# Reading the interface of a minibinder for dsp1

The target is high mobility group protein dsp1 from Anaeramoeba ignava, and the sequence used here may be a single domain of it. The binding site spans helices and neighboring loops, where exposed hydrophobic side chains lie among arginines and lysines.

Target sequence: MSSSSNQKNLQKPKRPLSAFLIFCRENRETIKQQNPNMKMSELTKQLAEIWKSLTDEEKQIYQDQAQQLKNEYEIALRDYENQNN

Starting minibinder, 68 residues: SEEELDEILAIIIDILEDIYLEGIDIIEEAEEAGLGELVGITEEELPNIFVKIQVAITEYFEELAAQQ

Here is the predicted structure of the unmutated complex.
Amino acid sequence: MSSSSNQKNLQKPKRPLSAFLIFCRENRETIKQQNPNMKMSELTKQLAEIWKSLTDEEKQIYQDQAQQLKNEYEIALRDYENQNN
Amino acid sequence: SEEELDEILAIIIDILEDIYLEGIDIIEEAEEAGLGELVGITEEELPNIFVKIQVAITEYFEELAAQQ
């Protein structure tokens, strides 16, 4: 008998965030707390301008995080697909 | 109300992020199939396009709320 009773409850994992979206999520709340009256459209423009100003080396930090999420996603996807075997 | 606007915008932004991630997958599949030149949009350009769409939609709802 299998020791894992949770195999039947595995759900398909969600797509991993991209580098740009990781950047947005890590920085959105900080900017919003510093500027509580900022409209959402203005916040989006600010995030996009900061992203454009990042050097390739600074963007690489978020690309490395995105690669880590992709690796975790691939493992979770493999586990999800194997539960049906 | 202002609180209802913020809730609607958060939902819209979440949906747009999901669509953006799907767009990345579509571009990657086209590149693997050798169709990258036919798509005409690179992964570098996709964030700029996404931002323009998100700003346009959020500005629309913000302006509509301000006219009330």
């Amino acid at each position: 008998m299998s020791s894992s009773s949770n195999q039947k409850n595995l759900q398909k994992p969600k797509r991993p965030l991209s580098a740009f979206l990781i950047f947005c999520r890590e920085n959105r709340e900080t900017i919003k707390q510093q500027n509580p009256n900022m409209k959402m459209s203005e916040l989006t423009k600010q995030l996009a301008e900061i992203w454009k100003s990042l050097t390739d080396e600074e963007k690489q930090i978020y690309q490395d995080q995105a690669q880590q999420l992709k690796n975790e996603y691939e493992i979770a996807l493999r586990d999800y697909e194997n539960q049906n075997n | 109300s202002e609180e209802e606007l913020d809730e609607i915008l958060a939902i819209i932004i979440d949906i747009l992020e999901d669509i953006y991630l799907e767009g990345i997958d579509i571009i990657e599949e086209a590149e693997e199939a050798g169709l990258g030149e036919l798509v005409g949009i690179t992964e570098e350009e996709l964030p700029n396009i996404f931002v323009k769409i998100q700003v346009a939609i959020t500005e629309y709802f913000e302006e509509l709320a301000a006219q009330q």

All structures here are computed, and every verdict on binding is a prediction from the modelled interface, not a measurement.

The binder's first helix meets target R15, L17, L21, R25, R28 and M40, while its third helix runs from target F20 toward K39. Each design is made from the best so far, called the template, and compared with it. Mutations always refer to the binder and carry forward only when a design becomes the template.

## L9M

Binder L9, in the first helix, rests against target M40. What happens with methionine in its place?

Predicted affinity decreases. M9 only grazes target M40, although binder Y20 gains contact with target F20. Branched leucine may fit this spot better than a flexible chain.

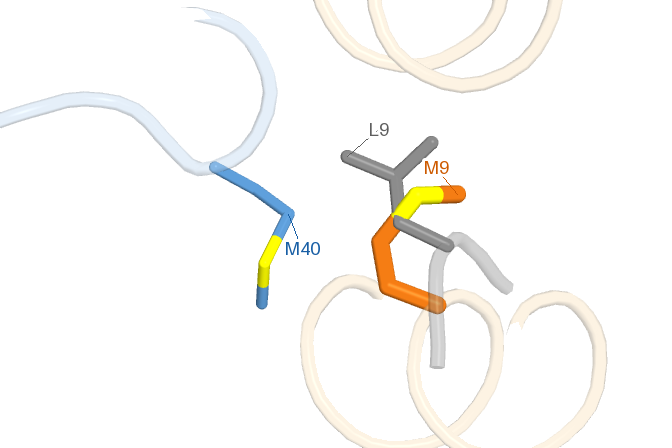
L9M beside target M40, with the old side chain gray, the new one orange and the target's residues blue. Here and below, any dashes link polar atoms that lie close in one sampled model; the text follows the consensus of the predictions, so the two can differ.

## E59D

In the third helix, binder E59 touches target S41 and forms a salt bridge with target K45. How does a shorter acid fare?

The calculation strongly disfavors it and finds no reliable binding arrangement. Aspartate suits helices poorly and holds its charge near the backbone, either of which might be responsible.

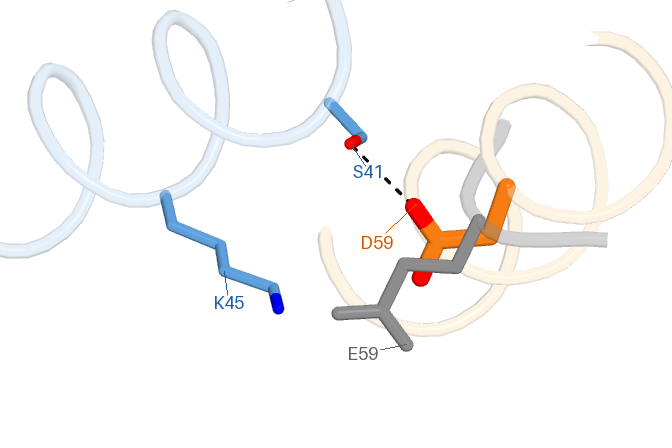
E59D with target S41 and K45.

## N48Q/T58Q/E62Y

Along the third helix, N48 grazes target K52 and T58 touches target S41. Binder E62 lies against target K39 and hydrogen bonds to the target's M40 and S41 backbone and S41 side chain. What do two glutamines and a tyrosine do here?

Predicted binding is reduced, and the binder's placement becomes uncertain. Losing the E62 carboxylate is a plausible cause, but the three effects cannot be separated.

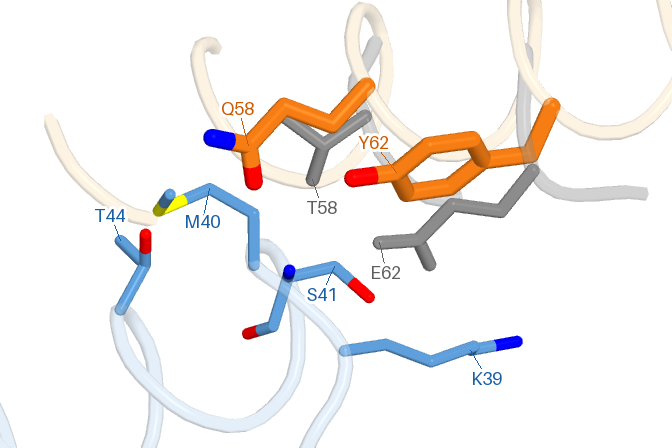
E62Y and T58Q with target K39, M40, S41 and T44.

## P47D

Binder P47, early in the third helix, sits against target F20. What follows when it becomes aspartate?

The modelled interaction gets much weaker, with no dependable pose. A short, charged side chain is probably a poor partner for a phenyl ring, which cannot replace the water around a carboxylate.

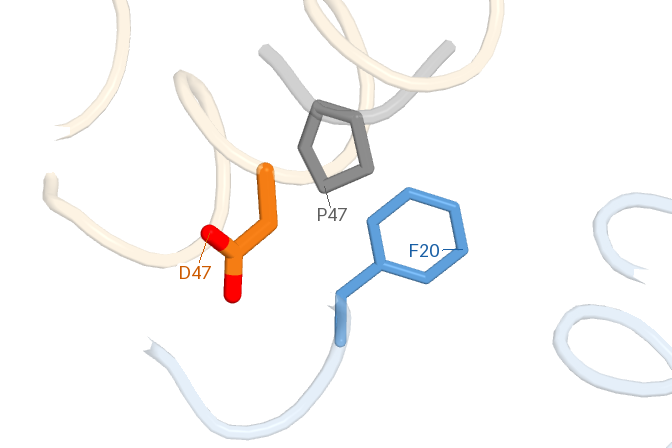
P47D beside target F20.

## E59H

Binder E59 contacts target S41 and pairs with target K45. How does histidine compare?

Predicted binding is essentially unchanged, so the template stays. H59 only brushes target S41 and loses the salt bridge. Binder E22 also loses its bridge to target R15, and binder P47 its contact with target F20. The bridge to K45 therefore seems dispensable, and losing it would not alone explain the aspartate result.

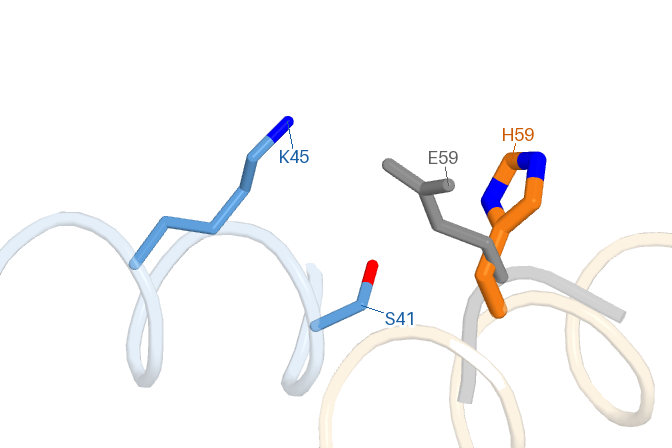
E59H with target S41 and K45.

## V55Q

Binder V55, midway along the third helix, nestles against target T44 and K45. What is the effect of glutamine?

Predicted affinity decreases sharply, and the complex cannot be modelled with confidence. Valine likely fits closely against the nonpolar parts of these residues, where a longer, polar side chain is hard to accommodate.

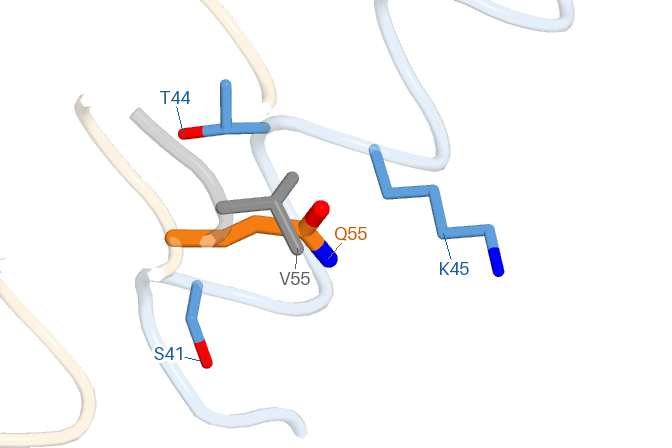
V55Q with target S41, T44 and K45.

## L21F

The binder's L21, in the first helix, lies among target R15, L17 and the target's own L21. How does this patch respond to phenylalanine?

The design is predicted to bind far more weakly, and no trustworthy pose emerges. Both side chains are hydrophobic, so the ring's size and rigidity are the likely difficulty.

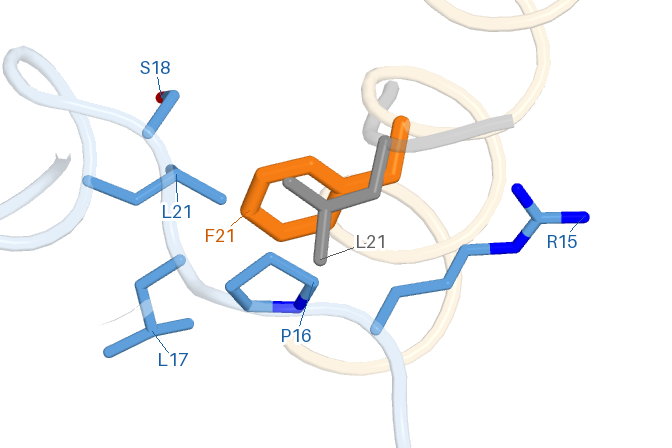
L21F laid onto the earlier design's pose, with target R15, P16, L17, S18 and L21.

## E59Y

What if tyrosine replaces binder E59, next to target S41 and K45?

This mutation is disfavored by the calculation. Y59 hardly reaches target S41 and makes no salt bridge, and binder P47 loses contact with target F20. Histidine has similar losses without the penalty, so the contacts do not explain the difference.

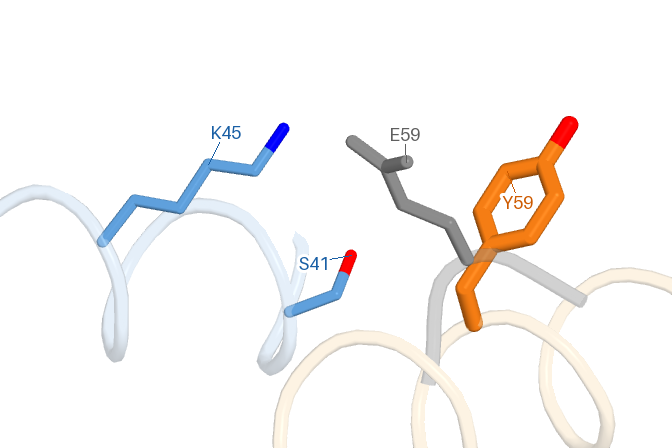
E59Y with target S41 and K45.

## E62D

Binder E62 touches target K39 and hydrogen bonds to target M40 and S41. What comes of shortening it to aspartate?

Predicted binding is greatly reduced, leaving no reliable pose. The charge is preserved, which suggests that reach matters: glutamate may be just long enough to meet the backbone NH groups at the start of the target helix.

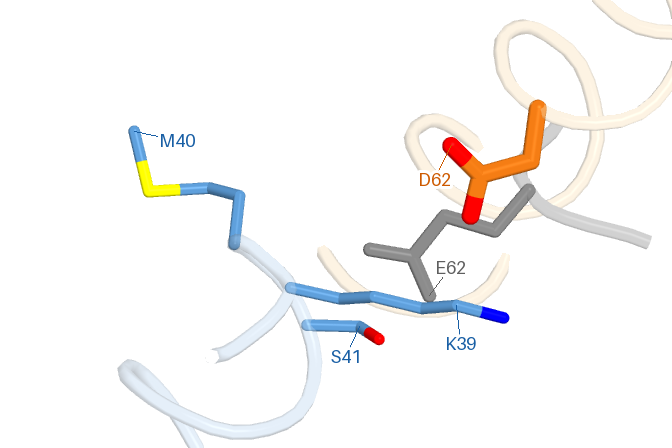
E62D with target K39, M40 and S41.

## I24E

Binder I24, in the first helix, makes only glancing contact with target S18. What does glutamate do there?

The modelled interaction gets far weaker, and the binding arrangement is unresolved. So light a contact does not explain the result. Isoleucine may support the binder's own fold, or the site may be too sheltered for a charge.

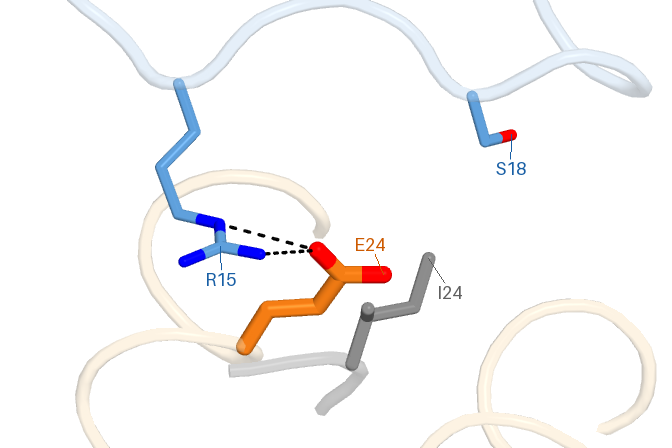
I24E with target R15 and S18.

## E22K/E29K/T58L

In the first helix, E22 forms a salt bridge with target R15, while E29 has no lasting target contact. In the third, T58 touches target S41. How do two lysines and a leucine fare?

Predicted affinity increases, and this design becomes the template. Binder L58 lies against both target M40 and S41, binder K22 rests on target R15 without a salt bridge, and K29 still has no steady partner. Binder Q54 loses its hydrogen bond to target T44. Added hydrophobic contact may help, as may a less negative binder surface, but no mutation is tested alone.

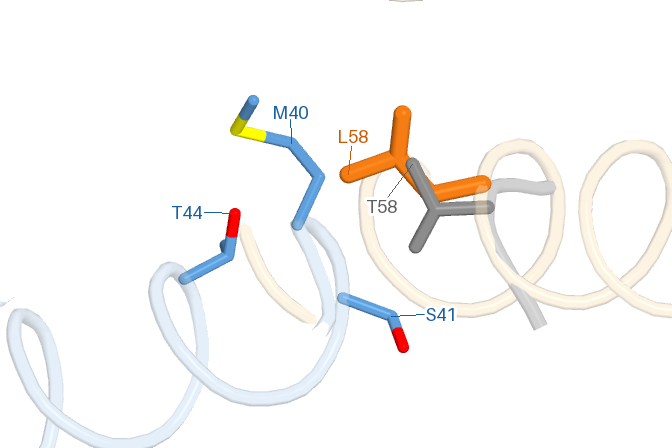
T58L with target M40, S41 and T44.

## E17D/Y20T/E62I

In the first helix, E17 touches target L21 and bridges to target R25 and R28, while Y20 covers target F20 and L21. Binder E62 hydrogen bonds to target M40 and S41. What happens with aspartate, threonine and isoleucine, respectively?

The combination is heavily disfavored by the calculation, which cannot place the binder reliably. Shorter reach, a missing ring and an inability to form the E62 hydrogen bonds could each contribute.

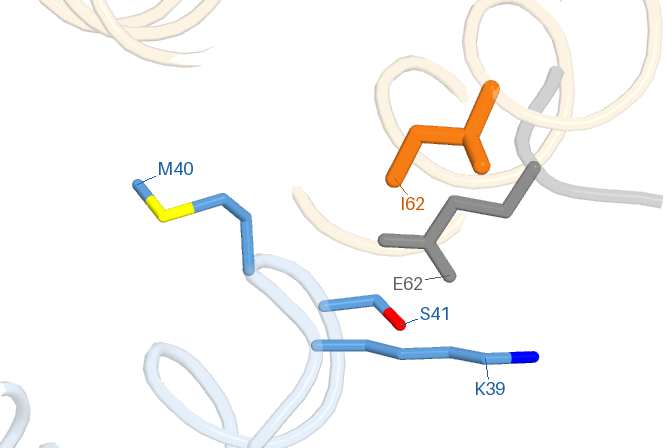
E62I with target K39, M40 and S41.

## D14W/I24N/F50L

In the first helix, D14 and I24 skim target R25 and S18, respectively. In the third, F50 meets target F20. What do tryptophan, asparagine and leucine bring?

Predicted affinity decreases steeply, and the binder shifts position. W14 still skims target R25, N24 brushes target R15, and L50 now meets target L21. Binder E43 gains a salt bridge with target R15, but binder E17 and L21 both leave target L21, and binder L21 also leaves target S18. Disturbed central packing is a likely cause, though no single mutation can be blamed.

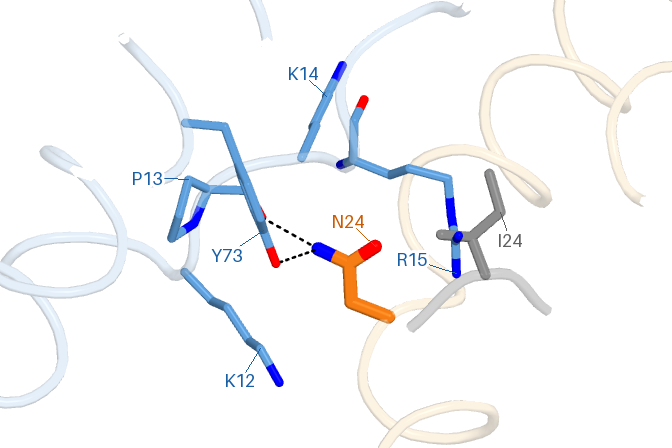
I24N, with the old binder laid onto the new pose, near target K12, P13, K14, R15 and Y73.

## V55F

Binder V55 sits against target T44 and K45. How does phenylalanine compare?

The design is predicted to bind much more weakly and has no dependable pose. Polar glutamine and nonpolar phenylalanine are both larger than valine, so limited room is the simplest inference.

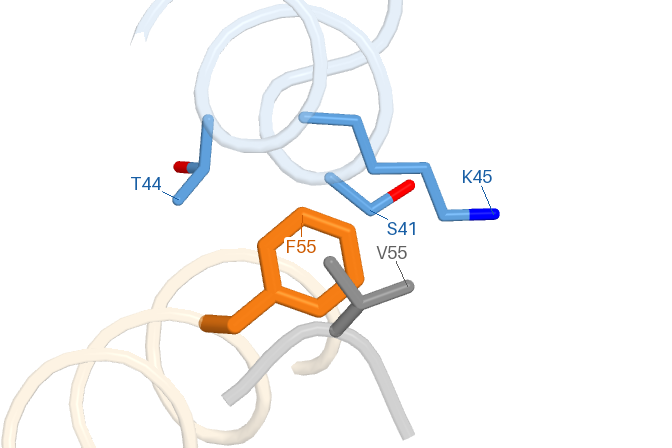
V55F with target S41, T44 and K45.

## E62H

Binder E62 contacts target K39 and hydrogen bonds to target M40 and S41. What results from histidine?

The modelled interaction gets much weaker, and its geometry is uncertain. Histidine can hydrogen bond, but probably cannot reproduce a carboxylate's arrangement. Together with E62D, this suggests that both length and chemistry matter.

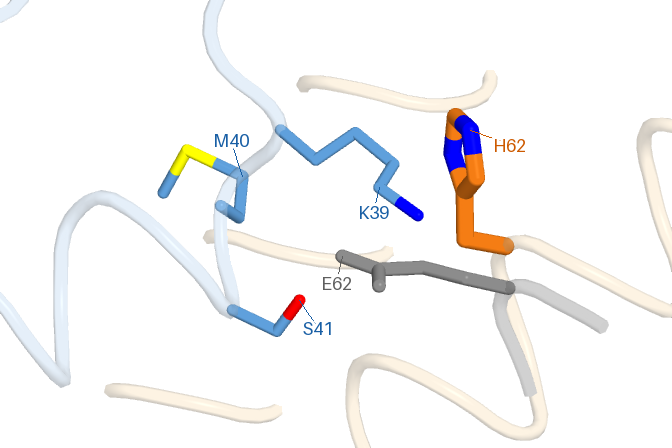
E62H with target K39, M40 and S41.

## E2K

Binder E2, at the start of the first helix, has no persistent target contact. What does reversing its charge do?

Predicted binding is improved, and E2K joins the template. K2 has no steady partner either, although binder L9 regains contact with target M40. The contacts offer no direct explanation, but a change in the charge balance of this acidic binder may play a part.

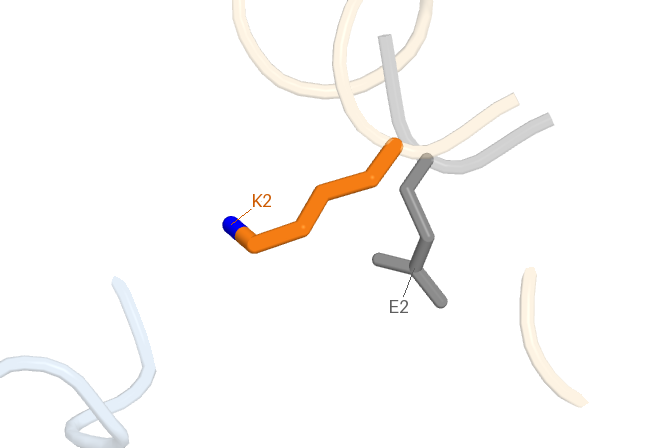
E2K, with no target residue close enough to be drawn.

## Y20W/K22I/E62L

Binder Y20 touches target F20 and L21, K22 rests on target R15, and E62 hydrogen bonds to target M40 and S41. How do tryptophan, isoleucine and leucine perform?

Predicted affinity decreases greatly, with no reliable model of the complex. Leucine's side chain cannot hydrogen bond, so the result fits the other replacements of E62, though the accompanying mutations may also contribute.

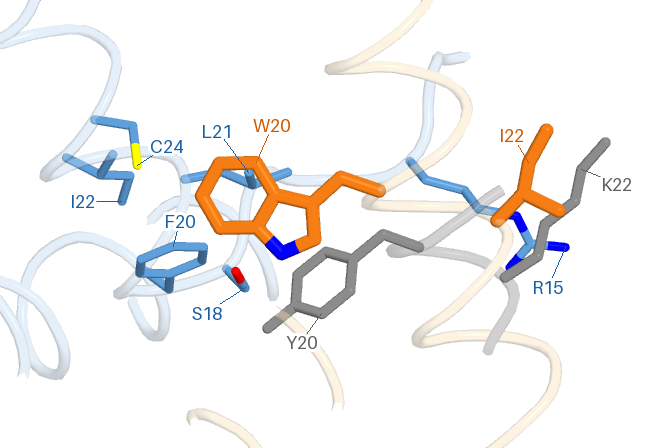
Y20W and K22I laid onto the earlier design's pose, with target R15, S18, F20, L21, I22 and C24.

## P47R

Binder P47 lies against target F20. What happens when arginine takes its place?

The design is predicted to bind far more tightly and becomes the template. R47 keeps target F20 and also reaches target W51. Binder E32 gains a salt bridge with target K70, and binder F50 gains contact with target L21. Meanwhile, binder L9 and I13 leave target M40, and binder E17 loses its bridge to target R28. Arginine's long side chain probably helps by spanning the aromatic patch.

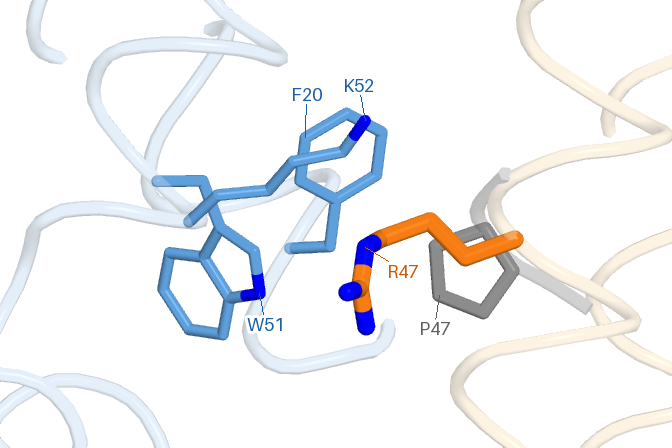
P47R with target F20, W51 and K52.

## R47M

Binder R47 stretches across target F20 and W51. How does uncharged methionine compare?

Predicted affinity stays about the same, and the template keeps arginine. M47 touches target F20, W51 and K52. Binder Y20 gains packing and a hydrogen bond with target S18, and binder N48 a hydrogen bond to target K52. Reach and packing seem to matter more than positive charge, although these new contacts could be compensating.

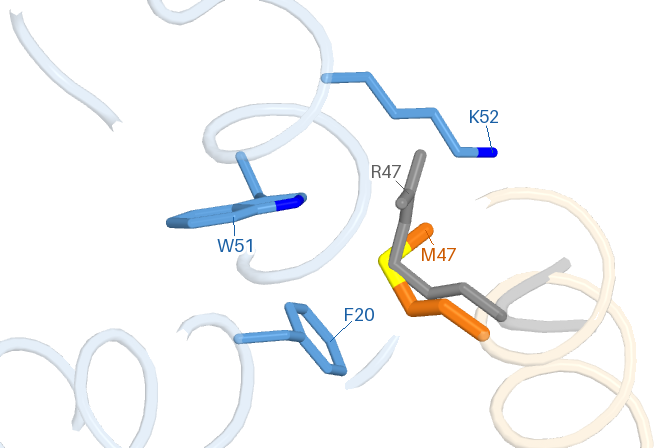
R47M with target F20, W51 and K52.

## E2K/E22K/E29K/P47R/T58L

The best design overall carries these five mutations. It is predicted to bind far more tightly than the starting binder, and its interface is modelled with confidence.

Final sequence: SKEELDEILAIIIDILEDIYLKGIDIIEKAEEAGLGELVGITEEELRNIFVKIQVAILEYFEELAAQQ

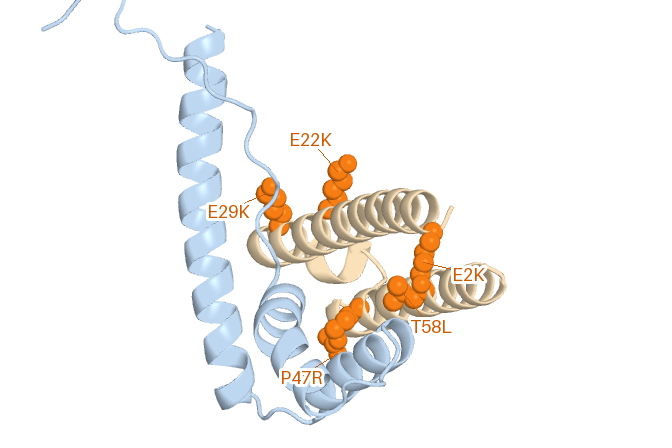
The whole final complex, with the target pale blue, the binder pale orange and side chains that differ from the start as orange spheres.

What, then, does this target want from a binder? The predictions favor a closely fitted hydrophobic center: leucine at binder position 21 against target residues 15 to 18 and L21, and compact valine at 55 against target T44 and K45. At 47 they favor a long side chain, arginine or methionine, that reaches target F20 and W51. Binder Y20, F50, V51 and L58 extend the packing, though their separate contributions are untested.

Among polar contacts, the clearest preference is for glutamate at binder position 62, hydrogen bonded to target M40 and S41. Other binder acids meet the basic rim: E17 pairs with target R25, D25 with target R15, and E28 and E32 with target K70. Binder E59 pairs with target K45, but histidine serves about as well. Away from the interface, lysine is favored over glutamate at binder position 2.

The predictions argue against bulkier residues at binder positions 21 and 55, aspartate at 47, aspartate or tyrosine at 59, methionine at 9, glutamate at 24, and replacing E62, even with another acid.